# Interface mutations in an antibody Fv designed against YffB

The Fv covers a surface of the bacterial protein YffB that runs from the N-terminal loop, across several β-strands, to the neighbouring helices. All structures and changes in binding described here come from a computational model of the interface, not from measurement.

Target sequence: MKNPEKTTSHVTVFGIPNCDTVKKARTWLAGQALEVAFHDFKKQGVPVDLLPGWLAAVGWEALVNHKGTTWRKLDEATRLAVVDDASATALMLANPSVIKRPVVVWGDGSVSVGFSAEAFAGRV

Starting Fv: VH: QVQLVQSGAEVKKPGASVKVSCKASGYDFTEYNINWVRQAPRQGLEWMGMISRDGSATRYAQKFKDRVTMTRDTSTSTVYMELSSLRSEDTAVYYCARLTIFYPTEESRHYWGQGTLVTVSS VL: DIVMTQTPLSLSVTPGQPASISCRSSESFLNRLYKLSPYWYLHKPGQPPQLLIYLASNRASGVPDRFSGSGSGTDFTLKISRVEAEDVGVYYCMQYFYRPATFGGGTKVEIK

Here is the predicted structure of the unmutated complex.
């Protein structure tokens, strides 16, 4: 049973402002009584110091967008070399657009990737 | 440069309402919530409530829930707090504040309006 | 709501001497990745509250290095290594880890 007096106040959204999924997530969150921060990968870069925490929370396979054009344009040898957190980190730093968006860090420290109104509703 | 500029001091009688404005500049108004905090004479700071950045959600402290309304107008970059059924204990300085922390890459700063004194006396 | 308990209620400090203010919360403010509270403010009459420390230990821009914040879990401390006349006022801790934001009762700092 949810305790409504213990809802956290803050959420951070990481991504690119022109991405449709990021726009949907930010629009959904704008209507919530939450303090929302946005980290723009293009203006502020990929947060290298935060990647280990994201990887520990969701795993590298959840973070790498295997369905995007950036991934598909990589040669096969490069794609096959991505097998763990270290190789995925190197890929994401070299190719920021391969990171699945948005990455969302919730007030309790949990991490989600992508947007679904149903999934987000369970977290607020 | 971020600024929150509030409307001027008001004197009200018990039972009246007051509406305090808070005009924002120097940032994208639609990206941040606004909080309201007051301080009565010889008292501490007291959070009153907040309005979401798109204006569709509000959260009010239980003490004020039945008497406070917060709204925002994007066209003028202004947030309003209206407190009704005023009592003498509502005499206070009222502040608007932007309390969002921009993480991880910027220094997080909170920005406060200059305050609006509302005096409730017969 | 989260209760923030400040001690002492007041301090009278000789100029140049240290001051220490304690704040205890009814809940822990640690998530898996980083701290999200508390904040420390200095409030002087006729001015809005001035942010000194954010996220437990980070000094806000323009705040002298004689101010420091520390602590974790439920116990937090603001220290002023050498109190100056300009430091007079009421200090508040604030949590905004959980909704709604809540403040400590305040600590008045005076020069004796």
């Amino acid at each position: 049973m949810k305790n409504p007096e213990k809802t956290t106040s803050h959420v951070t959204v990481f991504g690119i402002p022109n991405c449709d999924t990021v726009k949907k997530a930010r629009t959904w969150l704008a209507g919530q009584a939450l303090e929302v921060a946005f980290h723009d990968f293009k203006k502020q870069g990929v947060p290298v110091d935060l990647l280990p925490g994201w990887l520990a929370a969701v795993g590298w396979e959840a973070l790498v967008n295997h369905k995007g054009t950036t991934w598909r344009k990589l040669d096969e040898a490069t794609r096959l070399a991505v097998v763990d957190d270290a190789s995925a980190t190197a890929l994401m730093l070299a190719n920021p657009s391969v990171i699945k968006r948005p990455v969302v860090v919730w007030g309790d420290g949990s991490v989600s990737v992508g947007f679904s109104a149903e999934a987000f509703a369970g977290r607020v | 440069q971020v600024q929150l500029v509030q409307s001027g001091a008001e004197v009200k009688k018990p039972g009246a309402s007051v509406k305090v404005s808070c005009k924002a500049s120097g940032y994208d108004f639609t990206e941040y919530n606004i909080n309201w905090v007051r301080q009565a004479p010889r008292q501490g700071l007291e959070w009153m409530g907040m309005i979401s950045r798109d204006g569709s959600a509000t959260r009010y402290a239980q003490k004020f829930k039945d008497r406070v309304t917060m709204t925002r107008d994007t066209s003028t970059s202004t947030v309003y707090m209206e407190l009704s059924s005023l009592r003498s204990e509502d005499t206070a300085v009222y502040y608007c504040a932007r309390l969002t922390i921009f993480y991880p890459t910027e220094e997080s700063r909170h920005y406060w309006g200059q305050g609006t004194l509302v005096t409730v006396s017969s | 709501d989260i209760v923030m308990t400040q001690t002492p209620l007041s301090l009278s400090v000789t100029p140049g001497q240290p001051a220490s203010i304690s704040c205890r919360s009814s809940e822990s403010f640690l998530n898996r990745l980083y701290k999200l509270s508390p904040y420390w403010y200095l409030h002087k009459p006729g001015q809005p509250p001035q942010l000194l420390i954010y996220l437990a230990s980070n000094r806000a821009s323009g705040v002298p290095d004689r101010f420091s914040g520390s602590g974790s879990g439920t116990d937090f401390t603001l220290k002023i290594s050498r109190v100056e006349a300009e430091d007079v006022g009421v200090y508040y801790c604030m949590q905004y880890f959980y909704r709604p934001a809540t403040f400590g009762g305040g600590t008045k700092v005076e020069i004796k």

Binder residues are prefixed HC (heavy chain) or LC (light chain), and unprefixed residues belong to YffB. Numbering is sequential along each chain.

In the starting design, the initial running best, LC CDR3 lies along K6 to S9 and HC CDR2 covers the helix end and loop from A30 to A33. Both chains hydrogen-bond to E35, while HC CDR3 reaches toward L50.

(1) As a variant of the running best, LC N31S is predicted to be a weaker binder. The CDR1 asparagine hydrogen-bonds to the G107 backbone and rests against D108 and G109, whereas serine only grazes G109. The shorter side chain probably cannot span the gap to this turn.

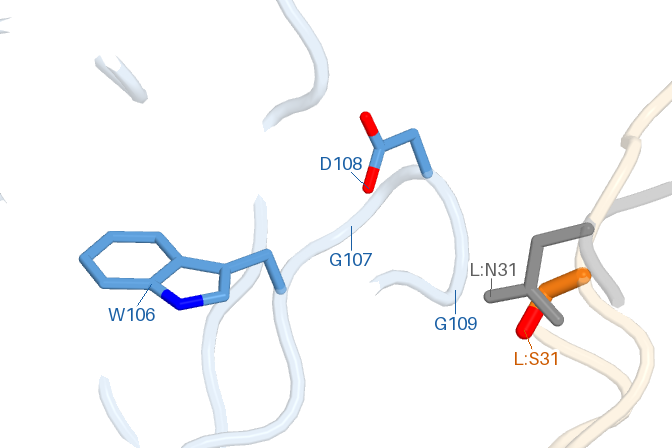
LC N31S beside G107, D108 and G109, with the old side chain in gray, the new one in orange and target residues in blue. Each close-up shows one of several predicted models, with close polar atoms joined by dashes; the discussion ignores those that don't recur across predictions.

(2) For HC S52M/F102Y, the predicted binding outlook is strongly negative. Beforehand, HC S52 in CDR2 skims A30 to Q32, and HC F102 in CDR3 lies against F38. The variant cannot be placed reliably on the target. Methionine may crowd the helix end, but its effect is inseparable from that of the added tyrosine hydroxyl.

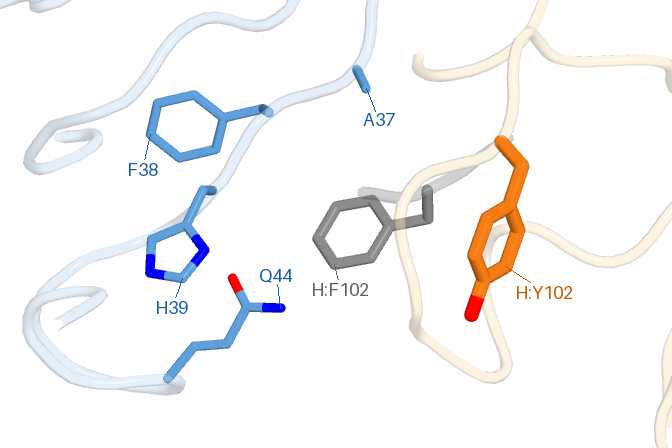
HC F102Y near A37, F38 and H39, with the variant laid onto the earlier pose.

(3) The HC L99P/LC F97V variant is predicted to lose much of its affinity. In the CDR3 loops, HC L99 only brushes E35, while LC F97 contacts T8 and hydrogen-bonds through its backbone to S9. No dependable complex emerges. Proline could distort one loop, or valine could support the other poorly.

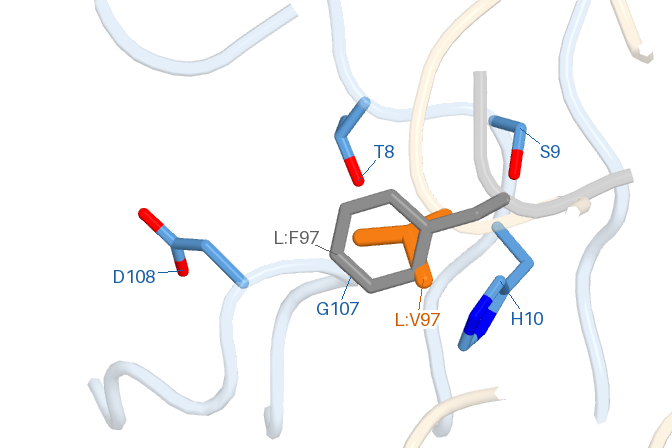
LC F97V near T8, S9 and H10.

(4) HC M50R/A57W is expected to bind far more weakly than the running best. The original CDR2 residues sit against A33 and Q32, respectively. The variant's placement is uncertain, but this close approach may leave no room for a charged arginine or a bulky indole.

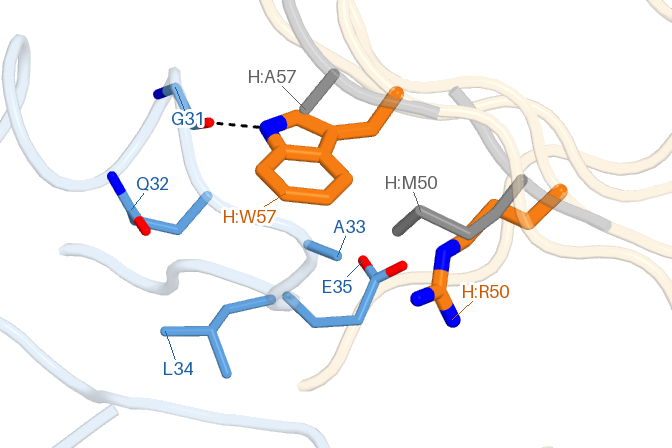
HC M50R/A57W alongside target residues G31 to E35.

(5) The computed outlook for LC R99D is strongly negative. This CDR3 arginine hydrogen-bonds to T7 and the backbones of T8 and A33, bridging separate stretches of the target. Aspartate yields no reliable pose, plausibly because a short, negative side chain is a poor partner for backbone carbonyls.

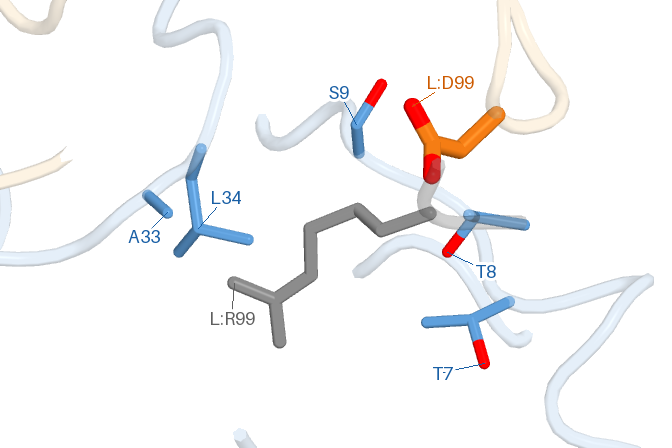
LC R99D among T7, T8, S9, A33 and L34.

(6) The HC T105N/LC Y98D variant suffers a large loss of predicted affinity. Of these CDR3 residues, HC T105 scarcely reaches H39 and Q44, whereas LC Y98 lies across K6, T7 and T8. Loss of the aromatic ring is the likelier cause, although the mutations are not separated and the new pose is uncertain.

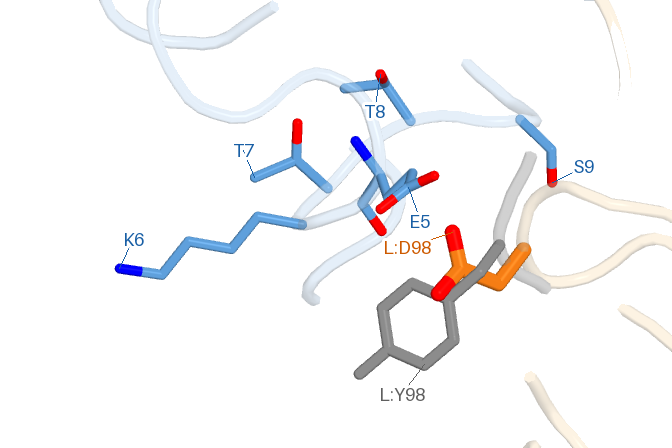
LC Y98D beside K6, T7 and T8.

(7) HC T105R/LC R99Q is predicted to be a stronger binder and becomes the running best. Where threonine made little contact, HC R105 reaches P47 and forms a salt bridge with D49. LC Q99 makes fewer contacts than arginine but retains hydrogen bonds to the T7 and A33 backbones. Elsewhere, HC D54 gains a backbone hydrogen bond with A30, and HC R53 no longer sits close to the like-charged R26. Neither mutation can be credited alone.

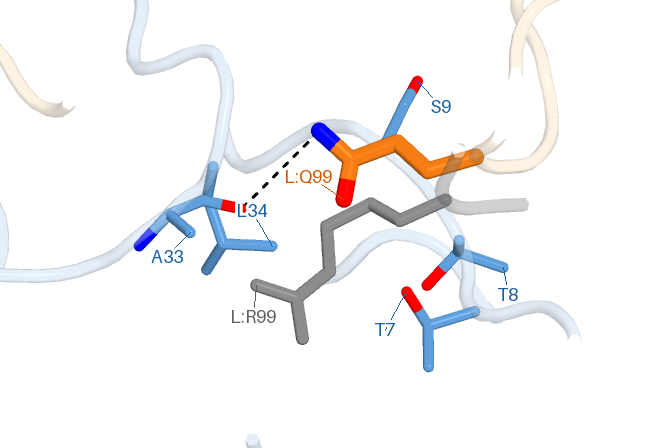
LC R99Q among T7, S9 and A33.

(8) For HC P104N, the modelled outlook is about neutral, and the mutation is not kept. The CDR3 proline touches L50, while asparagine finds no lasting partner. That contact may be dispensable, or offset by hydrogen bonds gained from HC T100 to E35 and from LC Y96 to H10.

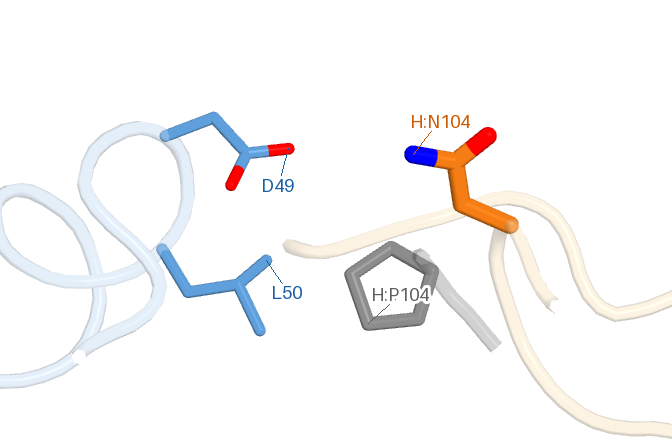
HC P104N near D49 and L50.

(9) The HC L99F/LC Y98R variant is predicted to lose affinity sharply. HC F99, like leucine, hardly engages E35. LC R98 exchanges the tyrosine's packing along K6 to T8 for glancing contacts with P4, T7 and S9. As in variant 6, this suggests that the ring matters, though hydrogen bonds from HC CDR2 are also lost.

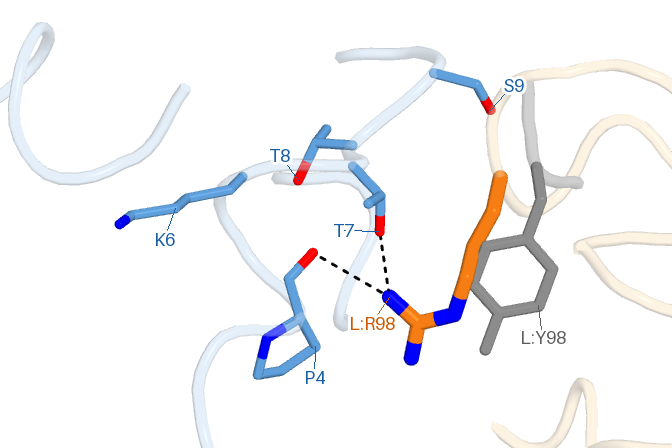
LC Y98R near P4, K6, T7, T8 and S9.

(10) Relative to the running best, HC R59P is modelled as a far weaker binder. Proline preserves this CDR2 position's contact with A33 but loses the arginine's hydrogen bond to T7. That loss may not explain so large a drop, and proline could also strain the local backbone.

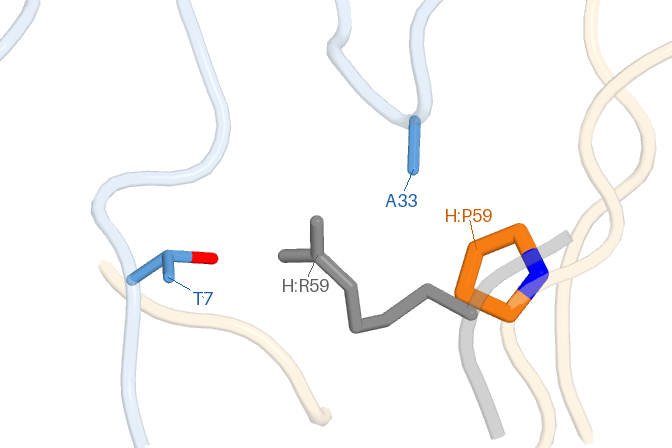
HC R59P near T7 and A33.

(11) The predicted outlook for HC R53Q is positive, and it is carried forward. The CDR2 arginine contacts A30 and hydrogen-bonds to the V36 backbone. Glutamine stays against A30 and instead bonds with it, backbone to backbone. A neutral residue probably suits a site where arginine repeatedly comes near the positive R26.

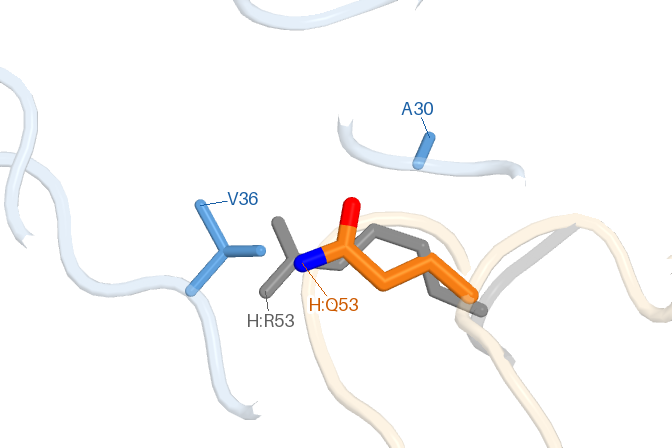
HC R53Q near A30 and V36.

(12) The HC R105S variant roughly keeps its predicted affinity and is not adopted. Serine gives up the D49 salt bridge and the packing with P47 and L50, while HC T100 gains a hydrogen bond to E35. The salt bridge therefore seems to add little on balance, as is common for exposed ion pairs.

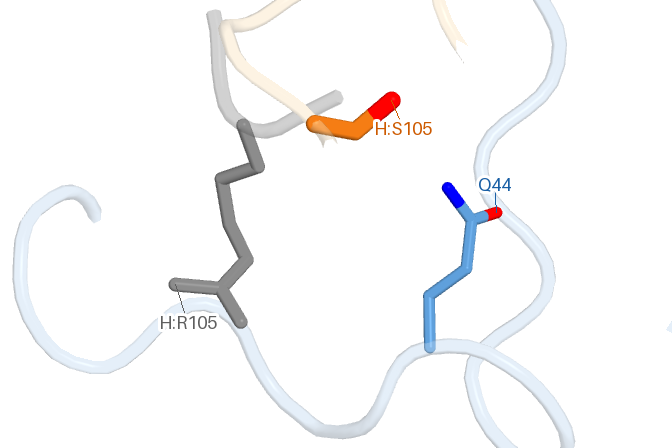
HC R105S near Q44, with the old binder laid onto the new pose.

(13) HC E31D is expected to bind about as well as the running best, which stays unchanged. The CDR1 glutamate forms a salt bridge with R26, which the shorter aspartate only just reaches. This ion pair also appears dispensable.

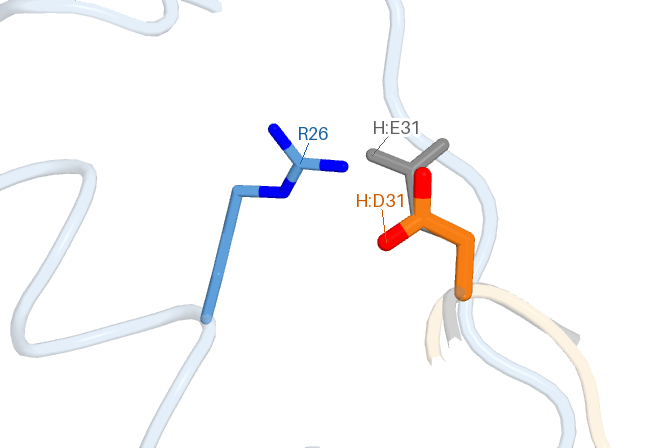
HC E31D beside R26.

(14) For HC R59I/LC N31T, the computed outlook is strongly negative. In the running best, HC R59 contacts A33, and LC N31 lies against D108 and G109. The variant has no trustworthy pose to explain the loss, but variants 1 and 10 suggest that either position could be responsible.

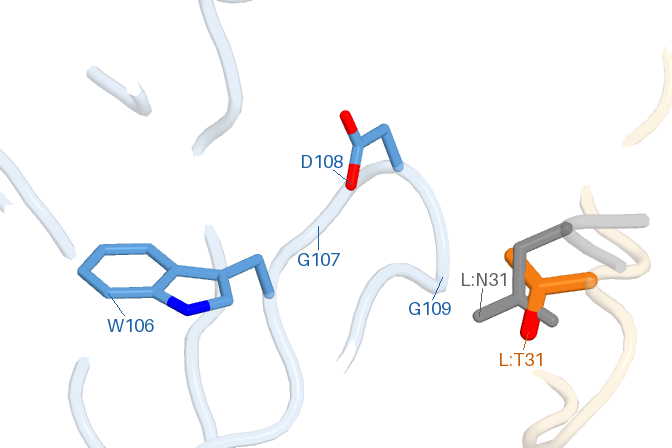
LC N31T beside G107, D108 and G109.

(15) The HC M50F/E106D variant gains predicted affinity and becomes the running best. In CDR2, phenylalanine extends the methionine's contact with A33 to L34. In CDR3, aspartate preserves the hydrogen bond to Q44, and HC T100 gains contacts with E35 and A37. Fuller coverage of a hydrophobic patch is a plausible reason, although neither mutation is tested alone.

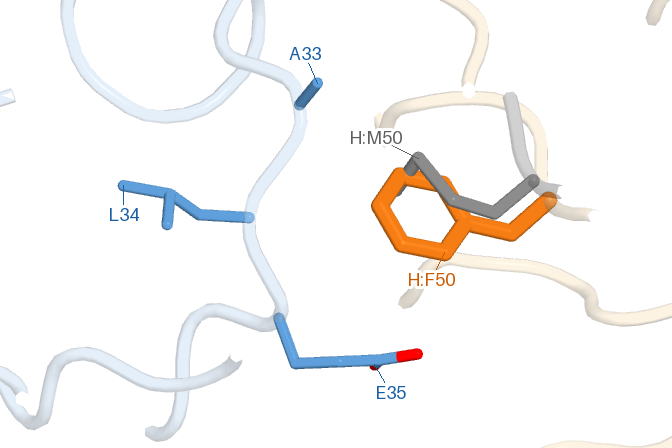
HC M50F beside A33, L34 and E35.

(16) LC Q99F is predicted to be a similarly effective binder and is not retained. Phenylalanine keeps the main-chain hydrogen bond with T7 and trades glutamine's bonds to the T8 and A33 backbones for broader packing against T7 to S9 and L34. Packing apparently can replace polar contacts here.

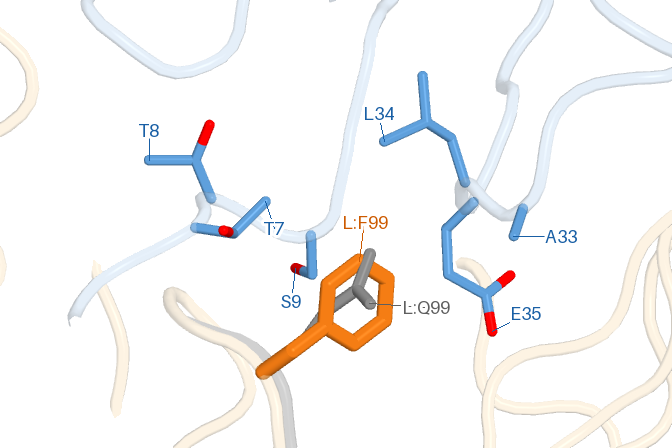
LC Q99F among T7, T8, S9, A33 and L34.

The best design overall is variant 15, which carries HC M50F/R53Q/T105R/E106D and LC R99Q and is predicted to bind far better than the starting Fv.

Final Fv: VH: QVQLVQSGAEVKKPGASVKVSCKASGYDFTEYNINWVRQAPRQGLEWMGFISQDGSATRYAQKFKDRVTMTRDTSTSTVYMELSSLRSEDTAVYYCARLTIFYPRDESRHYWGQGTLVTVSS VL: DIVMTQTPLSLSVTPGQPASISCRSSESFLNRLYKLSPYWYLHKPGQPPQLLIYLASNRASGVPDRFSGSGSGTDFTLKISRVEAEDVGVYYCMQYFYQPATFGGGTKVEIK

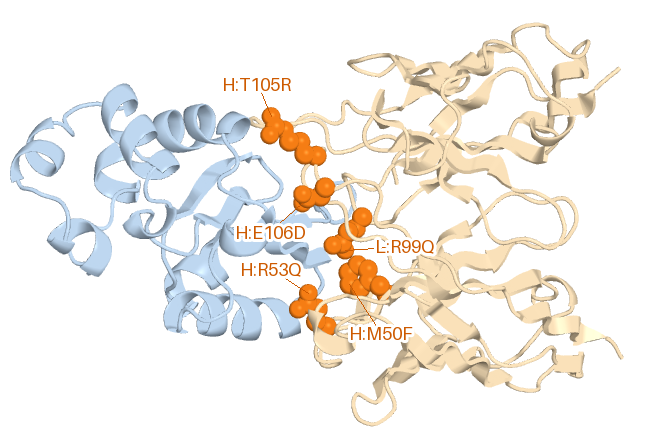
The final complex, with YffB in pale blue, the Fv in pale orange and side chains that differ from the start as orange spheres.

The predictions favor a binder whose LC CDR3 pairs with the backbone of the target's N-terminal loop, probably aided by aromatic rings at LC 97 and LC 98. LC 99 accommodates arginine, glutamine or phenylalanine, but not aspartate. Polar side chains at HC N35, HC T100 and LC Y96 hold E35, though none is varied here. Asparagine is preferred at LC 31, near the G107 to G109 turn.

In HC CDR2, the predictions favor neutral glutamine at HC 53, a hydrophobic residue at HC 50 over A33 and L34, and the original arginine at HC 59. Proline at HC 59 is disfavored, and paired mutations caution against added bulk at HC 52 and HC 57. The salt bridges to R26 and D49 appear less important than backbone hydrogen bonds and close packing.